Student: The target is a phosphopantetheine-binding protein from Catenulispora: MTGPEISELISEILEVSDVAPDDDFFDIGGNSLLALDLLARLEERTGMKITLLDIFRAASPDELAALIADRSREAGGTEAAAGPR

The starting antibody Fv, numbered sequentially along each chain, is: VH: EVQLQESGPSLVKPSQTLSLTCSVTGDTNTFFDYSWIRKFPGNKLEYMGYIDHDGSTVYHPSLKSRISITRDTSKNQHYLQLSSVTTEDTATYYCANEAGHYWGEGTLVTVSA VL: DIVLTQSPATLSVTPGDSVSLSCRASQSVDFNLHWYQQKSHESPRLLIKYVIVRMSGIPSRFSGSGSGTDFTLSINSVETEDFGMYFCQQTYSEPYTFGGGTKLEIK

Predicted structure:
């Protein structure tokens, strides 16, 4: 799941337009209940377990996209040797 | 249109090891966290355990000595092994993603002499 | 282990009725309470995640409420396709557990 896809999802949940890649979900109108909505939809799209703590720590589209990409790489790699990035 | 499908024997003898495979098809490039759930006669569901994206596992404490959940990401498969089975292990076995959004069709496994 | 107690065990209704299904946890599970539907010869289907969040494709007649230990699944104007088993699940504390289920059946 990409940063732009996550921006679109946040835009739908918060009913706002133009969610920037570095917009913090909680700064642009998010709250704990809306975070549960975001969490459930991210899990549905990715098939991954994502926690509320993950949302608090990675609250922007770019941060969430990076978290998802990192977990995909760790799982899909041959348990890839601890390589850079 | 992710699809999960369980496969393995439908009949297992007591004391043997139950081995099941879950095959995942469709867009699987992000689907890594898998779980096994079983449904006993009488409609009781048990969450057996899961394997996380980093390969770590969590098992139901009552099964911990007999259960193994593993995966092969190159084949888009994950596996259940349950050793030393008894008739109490007769159930329908499901694979699912850990968050519970996608489930296989389930497979009935009968443990009988 | 956190025990989830569902009531009633069976609920017999006529299509068009509105119903409420109860799930009570033996201790607080915060918002880590989820609802599944299972029809005859089918796999479980996630209806509602985190007490209130309806999954994609789930009709708006389904809604969830509650918090802590007392949770409700509501079905507004039951349709014939809704008959089957309903389970709650908690994922607050391992081992994750399911309730015993409520059977929704035609009167």
């Amino acid at each position: 799941m990409t940063g732009p896809e996550i921006s679109e999802l946040i835009s739908e949940i918060l009913e706002v337009s133009d969610v920037a890649p570095d917009d913090d979900f909680f700064d642009i109108g998010g709250n704990s209940l809306l975070a549960l909505d975001l969490l459930a939809r991210l899990e549905e799209r990715t098939g991954m377990k994502i926690t509320l703590l993950d949302i608090f720590r990675a609250a922007s589209p770019d941060e969430l996209a990076a978290l998802i990409a990192d977990r995909s790489r760790e799982a899909g790699g041959t348990e890839a040797a601890a390589g850079p990035r | 249109e992710v699809q999960l499908q369980e496969s393995g024997p439908s009949l297992v003898k007591p004391s043997q090891t139950l081995s099941l495979t879950c095959s995942v098809t469709g867009d699987t490039n992000t689907f890594f966290d898998y779980s096994w759930i079983r449904k006993f006669p009488g409609n009781k569901l048990e969450y057996m355990g899961y394997i996380d994206h980093d390969g770590s596992t969590v098992y139901h404490p009552s099964l911990k000595s007999r259960i193994s959940i593993t995966r092969d990401t190159s084949k888009n498969q994950h596996y259940l092994q349950l050793s030393s089975v008894t008739t109490e292990d007769t159930a329908t076995y499901y694979c699912a993603n850990e968050a519970g959004h996608y489930w296989g069709e389930g497979t009935l496994v009968t443990v009988s002499a | 282990d956190i025990v989830l107690t569902q009531s009633p065990a069976t609920l017999s209704v006529t299509p068009g009725d509105s119903v409420s299904l109860s799930c009570r946890a033996s201790q607080s599970v915060d918002f880590n309470l989820h609802w599944y539907q299972q029809k005859s010869h089918e796999s479980p289907r996630l209806l509602i995640k985190y007490v209130i969040v309806r999954m994609s494709g789930i009709p708006s007649r389904f809604s969830g409420s509650g918090s802590g230990t007392d949770f409700t699944l509501s079905i507004n104007s039951v349709e014939t396709e809704d008959f089957g088993m309903y389970f709650c699940q908690q994922t607050y504390s391992e081992p994750y557990t399911f309730g015993g289920g409520t059977k929704l059946e035609i009167k």

Every structure and binding effect here is computed rather than measured.

Would L:Y50R strengthen the binder's grip? In light-chain CDR-L2, L:Tyr50 rests against the target's Leu36, Leu39, Ala40 and Glu43, and hydrogen-bonds to Glu43.

Tutor: No, the predicted grip is far weaker, and the mutant cannot be placed reliably. Arginine might seem a good partner for Glu43, but its charge may be poorly tolerated beside this helix's leucines.

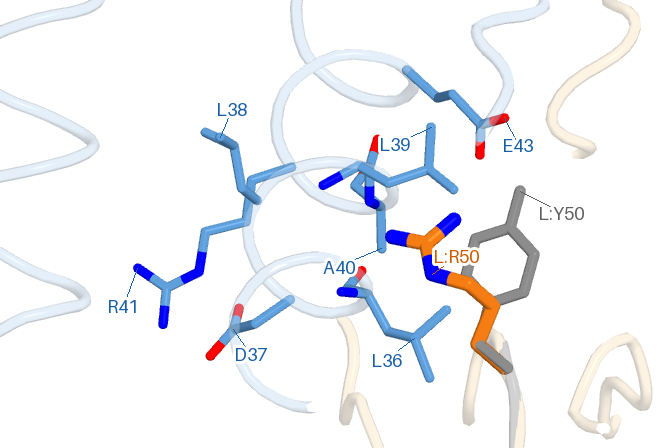
L:Y50R laid onto the earlier pose, with the old side chain gray, the new one orange, and target residues Leu36 to Arg41 and Glu43 blue. Only one of the repeated predictions is pictured each time, with dashes for its possible hydrogen bonds; the discussion ignores those that don't recur across predictions.

Student: How does L:I52A fare against the running best, still the starting design? L:Ile52 has no consistent contact with the target.

Tutor: It fares about equally in the predictions. Alanine finds no partner either, so the trimmed atoms probably contribute little here.

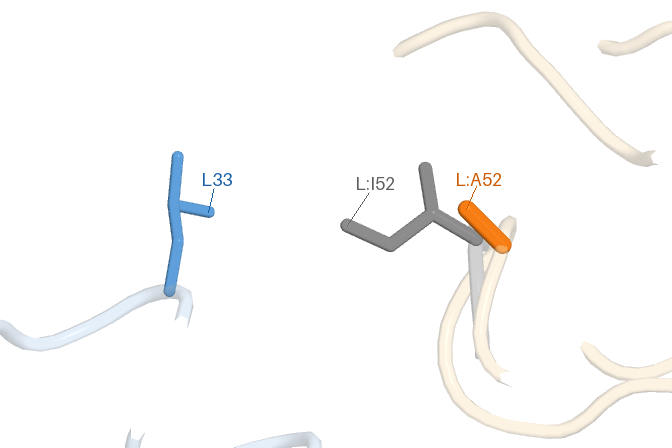
L:I52A, with target Leu33.

Student: In heavy-chain CDR-H1, H:Phe32 lies against the target's Met48, Ser72 and Ala75. Should I expect H:F32S to boost binding?

Tutor: No, expect a decline. Serine trades that packing for a hydrogen bond to the target's Gly47 backbone. Nearby, H:Phe31 moves from Gly47 to Ala75, and H:Asp33 loses its bond to the target's Lys49 backbone. Disturbing these neighbours may be the real cost.

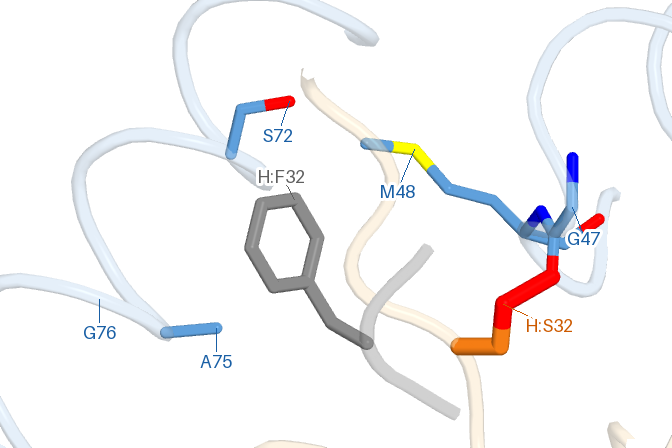
H:F32S, with target Gly47, Met48, Ser72 and Ala75.

Student: Would H:D33R, L:F31T and L:S56G together tighten the grip? On the target, H:Asp33 hydrogen-bonds to the Lys49 backbone, L:Phe31 covers Leu33 and Leu36, and L:Ser56 hydrogen-bonds to Glu44.

Tutor: No, the modelled grip weakens greatly, and no dependable pose emerges. Reversing a charge, removing a ring and deleting a hydroxyl could each hurt, but their effects cannot be separated.

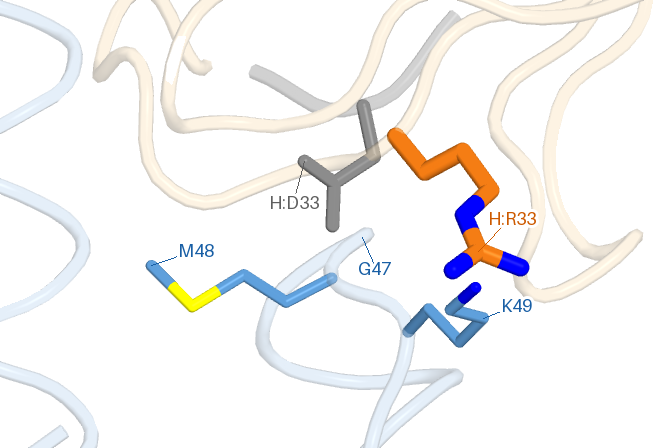
H:D33R laid onto the earlier pose, with target Gly47, Met48 and Lys49.

Student: H:Asp54, in CDR-H2, sits near the target's Glu74, another negative charge. How does H:D54E compare with the running best?

Tutor: It is predicted to fare worse. Glutamate makes no steady contact, so the like charges part, but H:Phe32 loses target Met48 and H:His53 loses Glu74. The lost packing may outweigh any relief from repulsion.

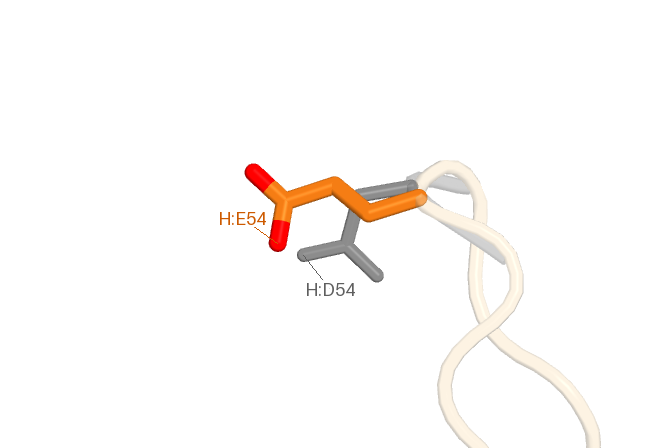
H:D54E, with the old binder laid onto the new pose and no target residue near enough to draw.

Student: Should I expect a boost from L:K49T? The framework residue L:Lys49 touches the target's Ala40 and forms a salt bridge with Glu43.

Tutor: No, expect a steep decline. Threonine only grazes Ala40, the binder shifts, and some heavy-chain contacts disappear. A long, positive side chain reaching Glu43 probably helps hold the whole Fv in position.

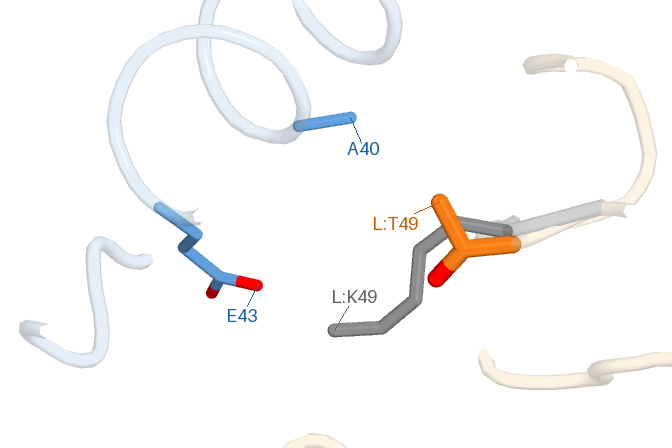
L:K49T, with target Ala40 and Glu43.

Student: L:Thr91, in CDR-L3, makes no lasting target contact. Would L:T91D strengthen binding?

Tutor: Yes, it strengthens predicted binding and becomes the running best. Aspartate forms a salt bridge with the target's Lys49, H:Ala99 also meets that lysine, and H:His101 gains a hydrogen bond to target Glu43. The likely benefit is a complementary charge at a previously idle position.

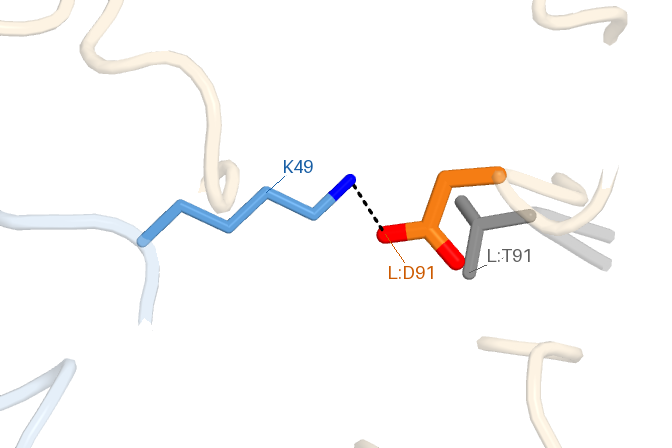
L:T91D, with target Lys49.

Student: How does the mutant with H:F31H, H:Y102F and L:F31S fare against that running best? On the target, H:Phe31 touches Thr46 and Gly47, H:Tyr102 hydrogen-bonds to the Glu44 backbone, and L:Phe31 covers Leu33 and Leu36.

Tutor: Its computed binding is far worse, with no trustworthy placement. Both phenylalanines become more polar and the tyrosine loses its hydroxyl. The earlier triple mutant also removes L:Phe31, which casts suspicion on that loss without isolating it.

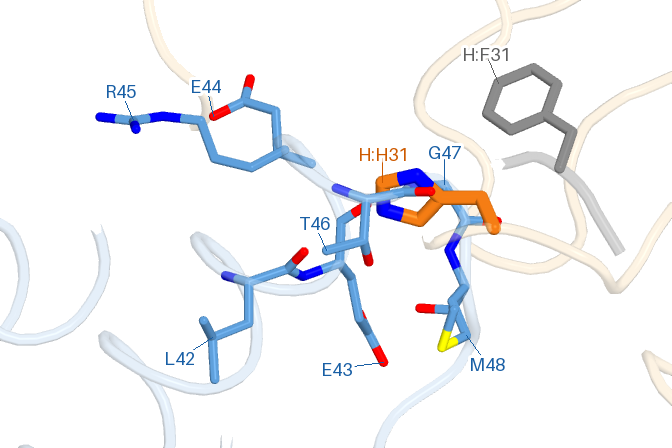
H:F31H laid onto the earlier pose, with target Leu42 to Met48.

Student: Is H:F32N likely to boost binding? H:Phe32 still lies against target Met48, Ser72 and Ala75.

Tutor: No, expect little change, so the running best stays. Asparagine just brushes target Arg71, while H:Phe31 picks up Met48. The ring therefore seems dispensable. Asparagine may do better than serine because the neighbouring contacts survive.

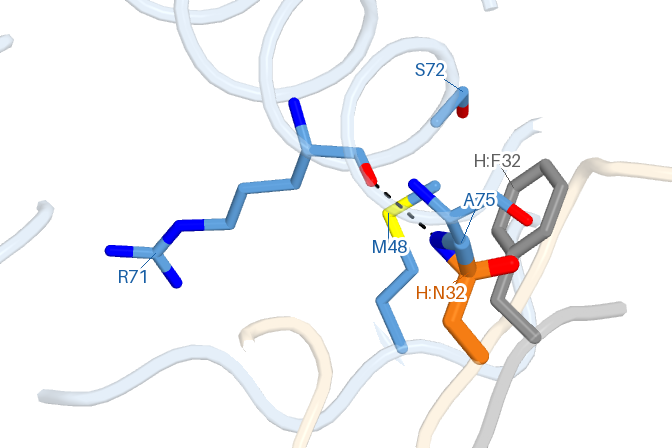
H:F32N, with target Met48, Arg71, Ser72 and Ala75.

Student: Would H:N29Y, H:I51L and L:D91L strengthen the grip? Neither H:Asn29 nor H:Ile51 touches the target consistently, while L:Asp91 pairs with its Lys49.

Tutor: No, the predicted grip weakens. None of the new side chains finds a steady partner, and target Lys49 also loses its salt bridge to H:Glu98 and its contact with H:Ala99. Disruption around that lysine is a plausible cause, though the heavy-chain substitutions may contribute.

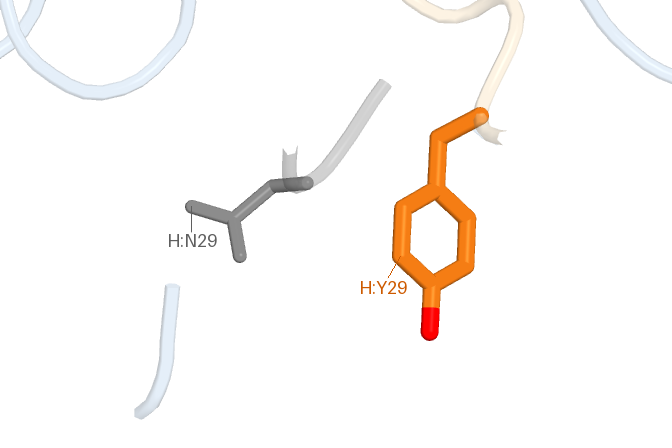
H:N29Y, with the old binder laid onto the new pose and no target residue within drawing range.

Student: How do H:T30L, H:F32N and H:H101L fare together? On the target, H:Thr30 skims Thr46, Met48 and Ser72, and H:Phe32 contacts Met48, Ser72 and Ala75. In CDR-H3, H:His101 lies against Glu43 and Glu44, hydrogen-bonding to Glu43.

Tutor: They fare better in the predictions, and all are carried into the running best. The pose shifts: H:Leu30 rests on target Thr46 and bonds backbone to backbone with Arg73, which also meets H:Asn32 and hydrogen-bonds to H:Asn76. H:Leu101 stays against both glutamates and L:Met55 reaches Glu44, though H:Tyr102 loses its hydrogen bond. Engaging Arg73 may help, but no single substitution can take the credit.

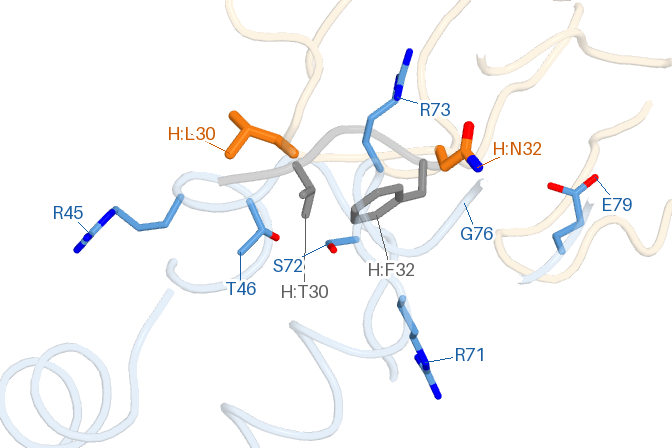
H:T30L and H:F32N, with target residues including Thr46, Arg71, Ser72 and Arg73.

Student: Should I expect L:Y50S to boost binding? L:Tyr50 now touches target Leu36, Leu39, Ala40 and Glu43, with hydrogen bonds to Glu43 and the Ile50 backbone.

Tutor: Yes, a boost is predicted, and this becomes the running best. Serine keeps only Leu36, but L:Lys49 settles against target Leu39 and Ala40, and H:Asp54 gains a salt bridge with target Arg85. A small residue may let its neighbour fit against the helix, which bulky arginine would not allow.

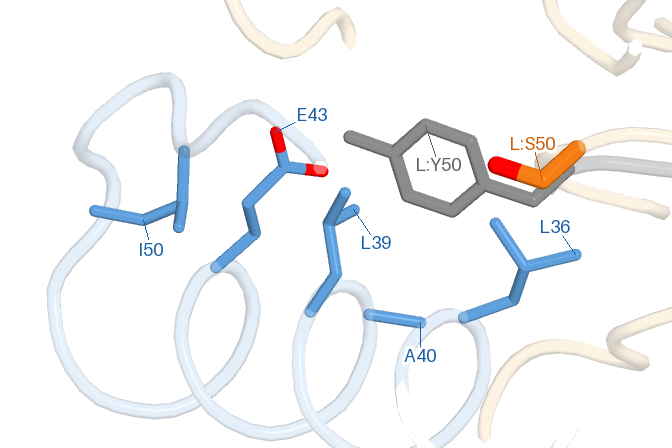
L:Y50S, with target Leu36, Leu39, Ala40, Glu43 and Ile50.

Student: Would the reversion H:L30T strengthen the grip? H:Leu30 contacts target Thr46 and shares a backbone hydrogen bond with Arg73.

Tutor: No, modelled binding stays roughly where it is, and leucine is retained. Threonine lightly touches target Thr46, Met48, Arg71 and Ser72. The binder shifts, losing H:Asn29's hydrogen bonds to Arg73 and the Arg85 salt bridge. The contacts do not explain why this costs so little, but leucine itself appears unnecessary.

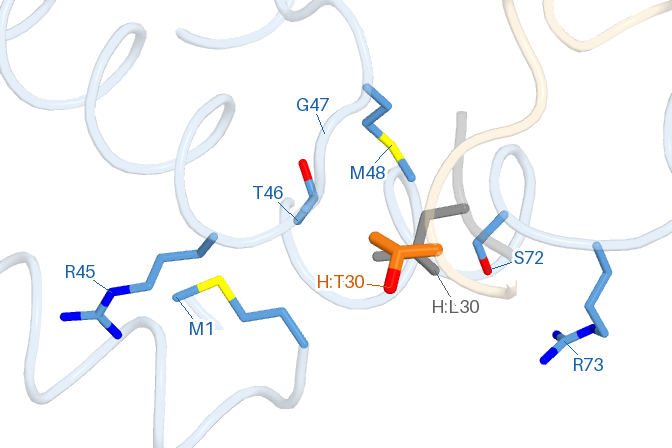
H:L30T, with target residues including Thr46, Met48, Ser72 and Arg73.

Student: H:Glu98, in CDR-H3, lies along the target's Lys49 and forms a salt bridge with it. How does H:E98R compare with the running best?

Tutor: It is predicted to fare about equally and is not kept. Arginine still lies along the lysine, without the bridge, while CDR-H1 contacts rearrange. Perhaps packing is enough here because L:Asp91 already supplies a countercharge.

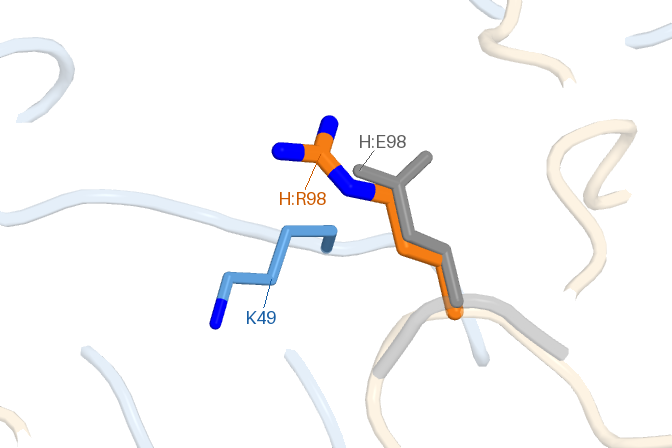
H:E98R, with target Lys49.

Student: Should I expect L:D91L alone to boost binding? L:Asp91 still forms its salt bridge with target Lys49.

Tutor: No, expect a large decline, with no convincing bound arrangement. Leucine can neither balance the lysine's charge nor hydrogen-bond through its side chain. Since aspartate also outperforms threonine, its negative charge is probably what matters.

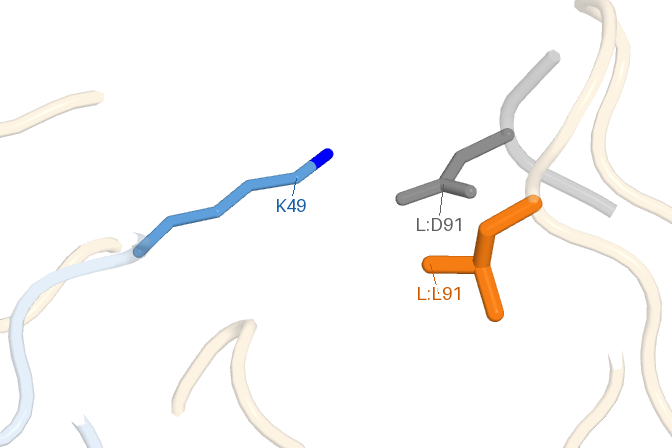
L:D91L, with target Lys49.

Student: Which design is best overall?

Tutor: The one carrying H:T30L, H:F32N, H:H101L, L:Y50S and L:T91D. It is predicted to bind far better than the start, with a confidently modelled interface.

Its sequence is: VH: EVQLQESGPSLVKPSQTLSLTCSVTGDTNLFNDYSWIRKFPGNKLEYMGYIDHDGSTVYHPSLKSRISITRDTSKNQHYLQLSSVTTEDTATYYCANEAGLYWGEGTLVTVSA VL: DIVLTQSPATLSVTPGDSVSLSCRASQSVDFNLHWYQQKSHESPRLLIKSVIVRMSGIPSRFSGSGSGTDFTLSINSVETEDFGMYFCQQDYSEPYTFGGGTKLEIK

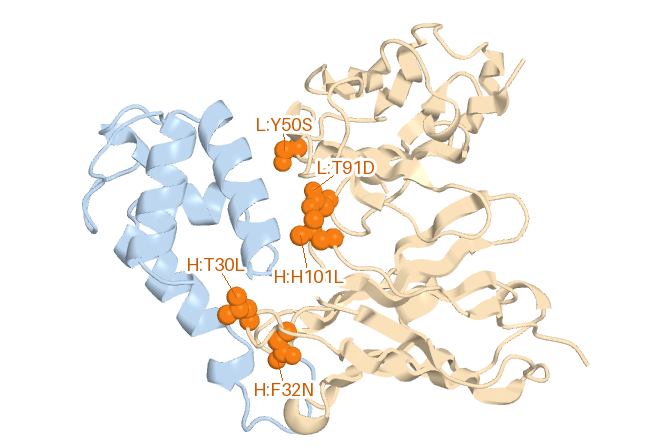
The final complex, with the target pale blue, the binder pale orange and side chains differing from the start as orange spheres.

Student: What does this target want from a binder?

Tutor: The predictions most clearly favor well-placed charges: acidic L:Asp91 for the target's Lys49, and long, positive L:Lys49 for its Glu43. Salt bridges are not equally valuable, since the one from H:Glu98 seems expendable.

Along the target helix bearing Leu36, they favor small L:Ser50 over tyrosine. The best design also keeps aromatic L:Phe31 on the leucines, L:Ser56 bonded to Glu44 and H:Asp33 bonded to the Lys49 backbone, with nonpolar H:Leu101 against the glutamates, though none of these is tested alone. CDR-H1 engages the target around Thr46 and Arg73 and is more tolerant, accepting H:Leu30 or H:Thr30, and H:Asn32 or H:Phe32.

The predictions argue against L:Arg50, H:Ser32 and H:Glu54, and strongly against replacing either key charge with a neutral side chain, as in L:Thr49 or L:Leu91.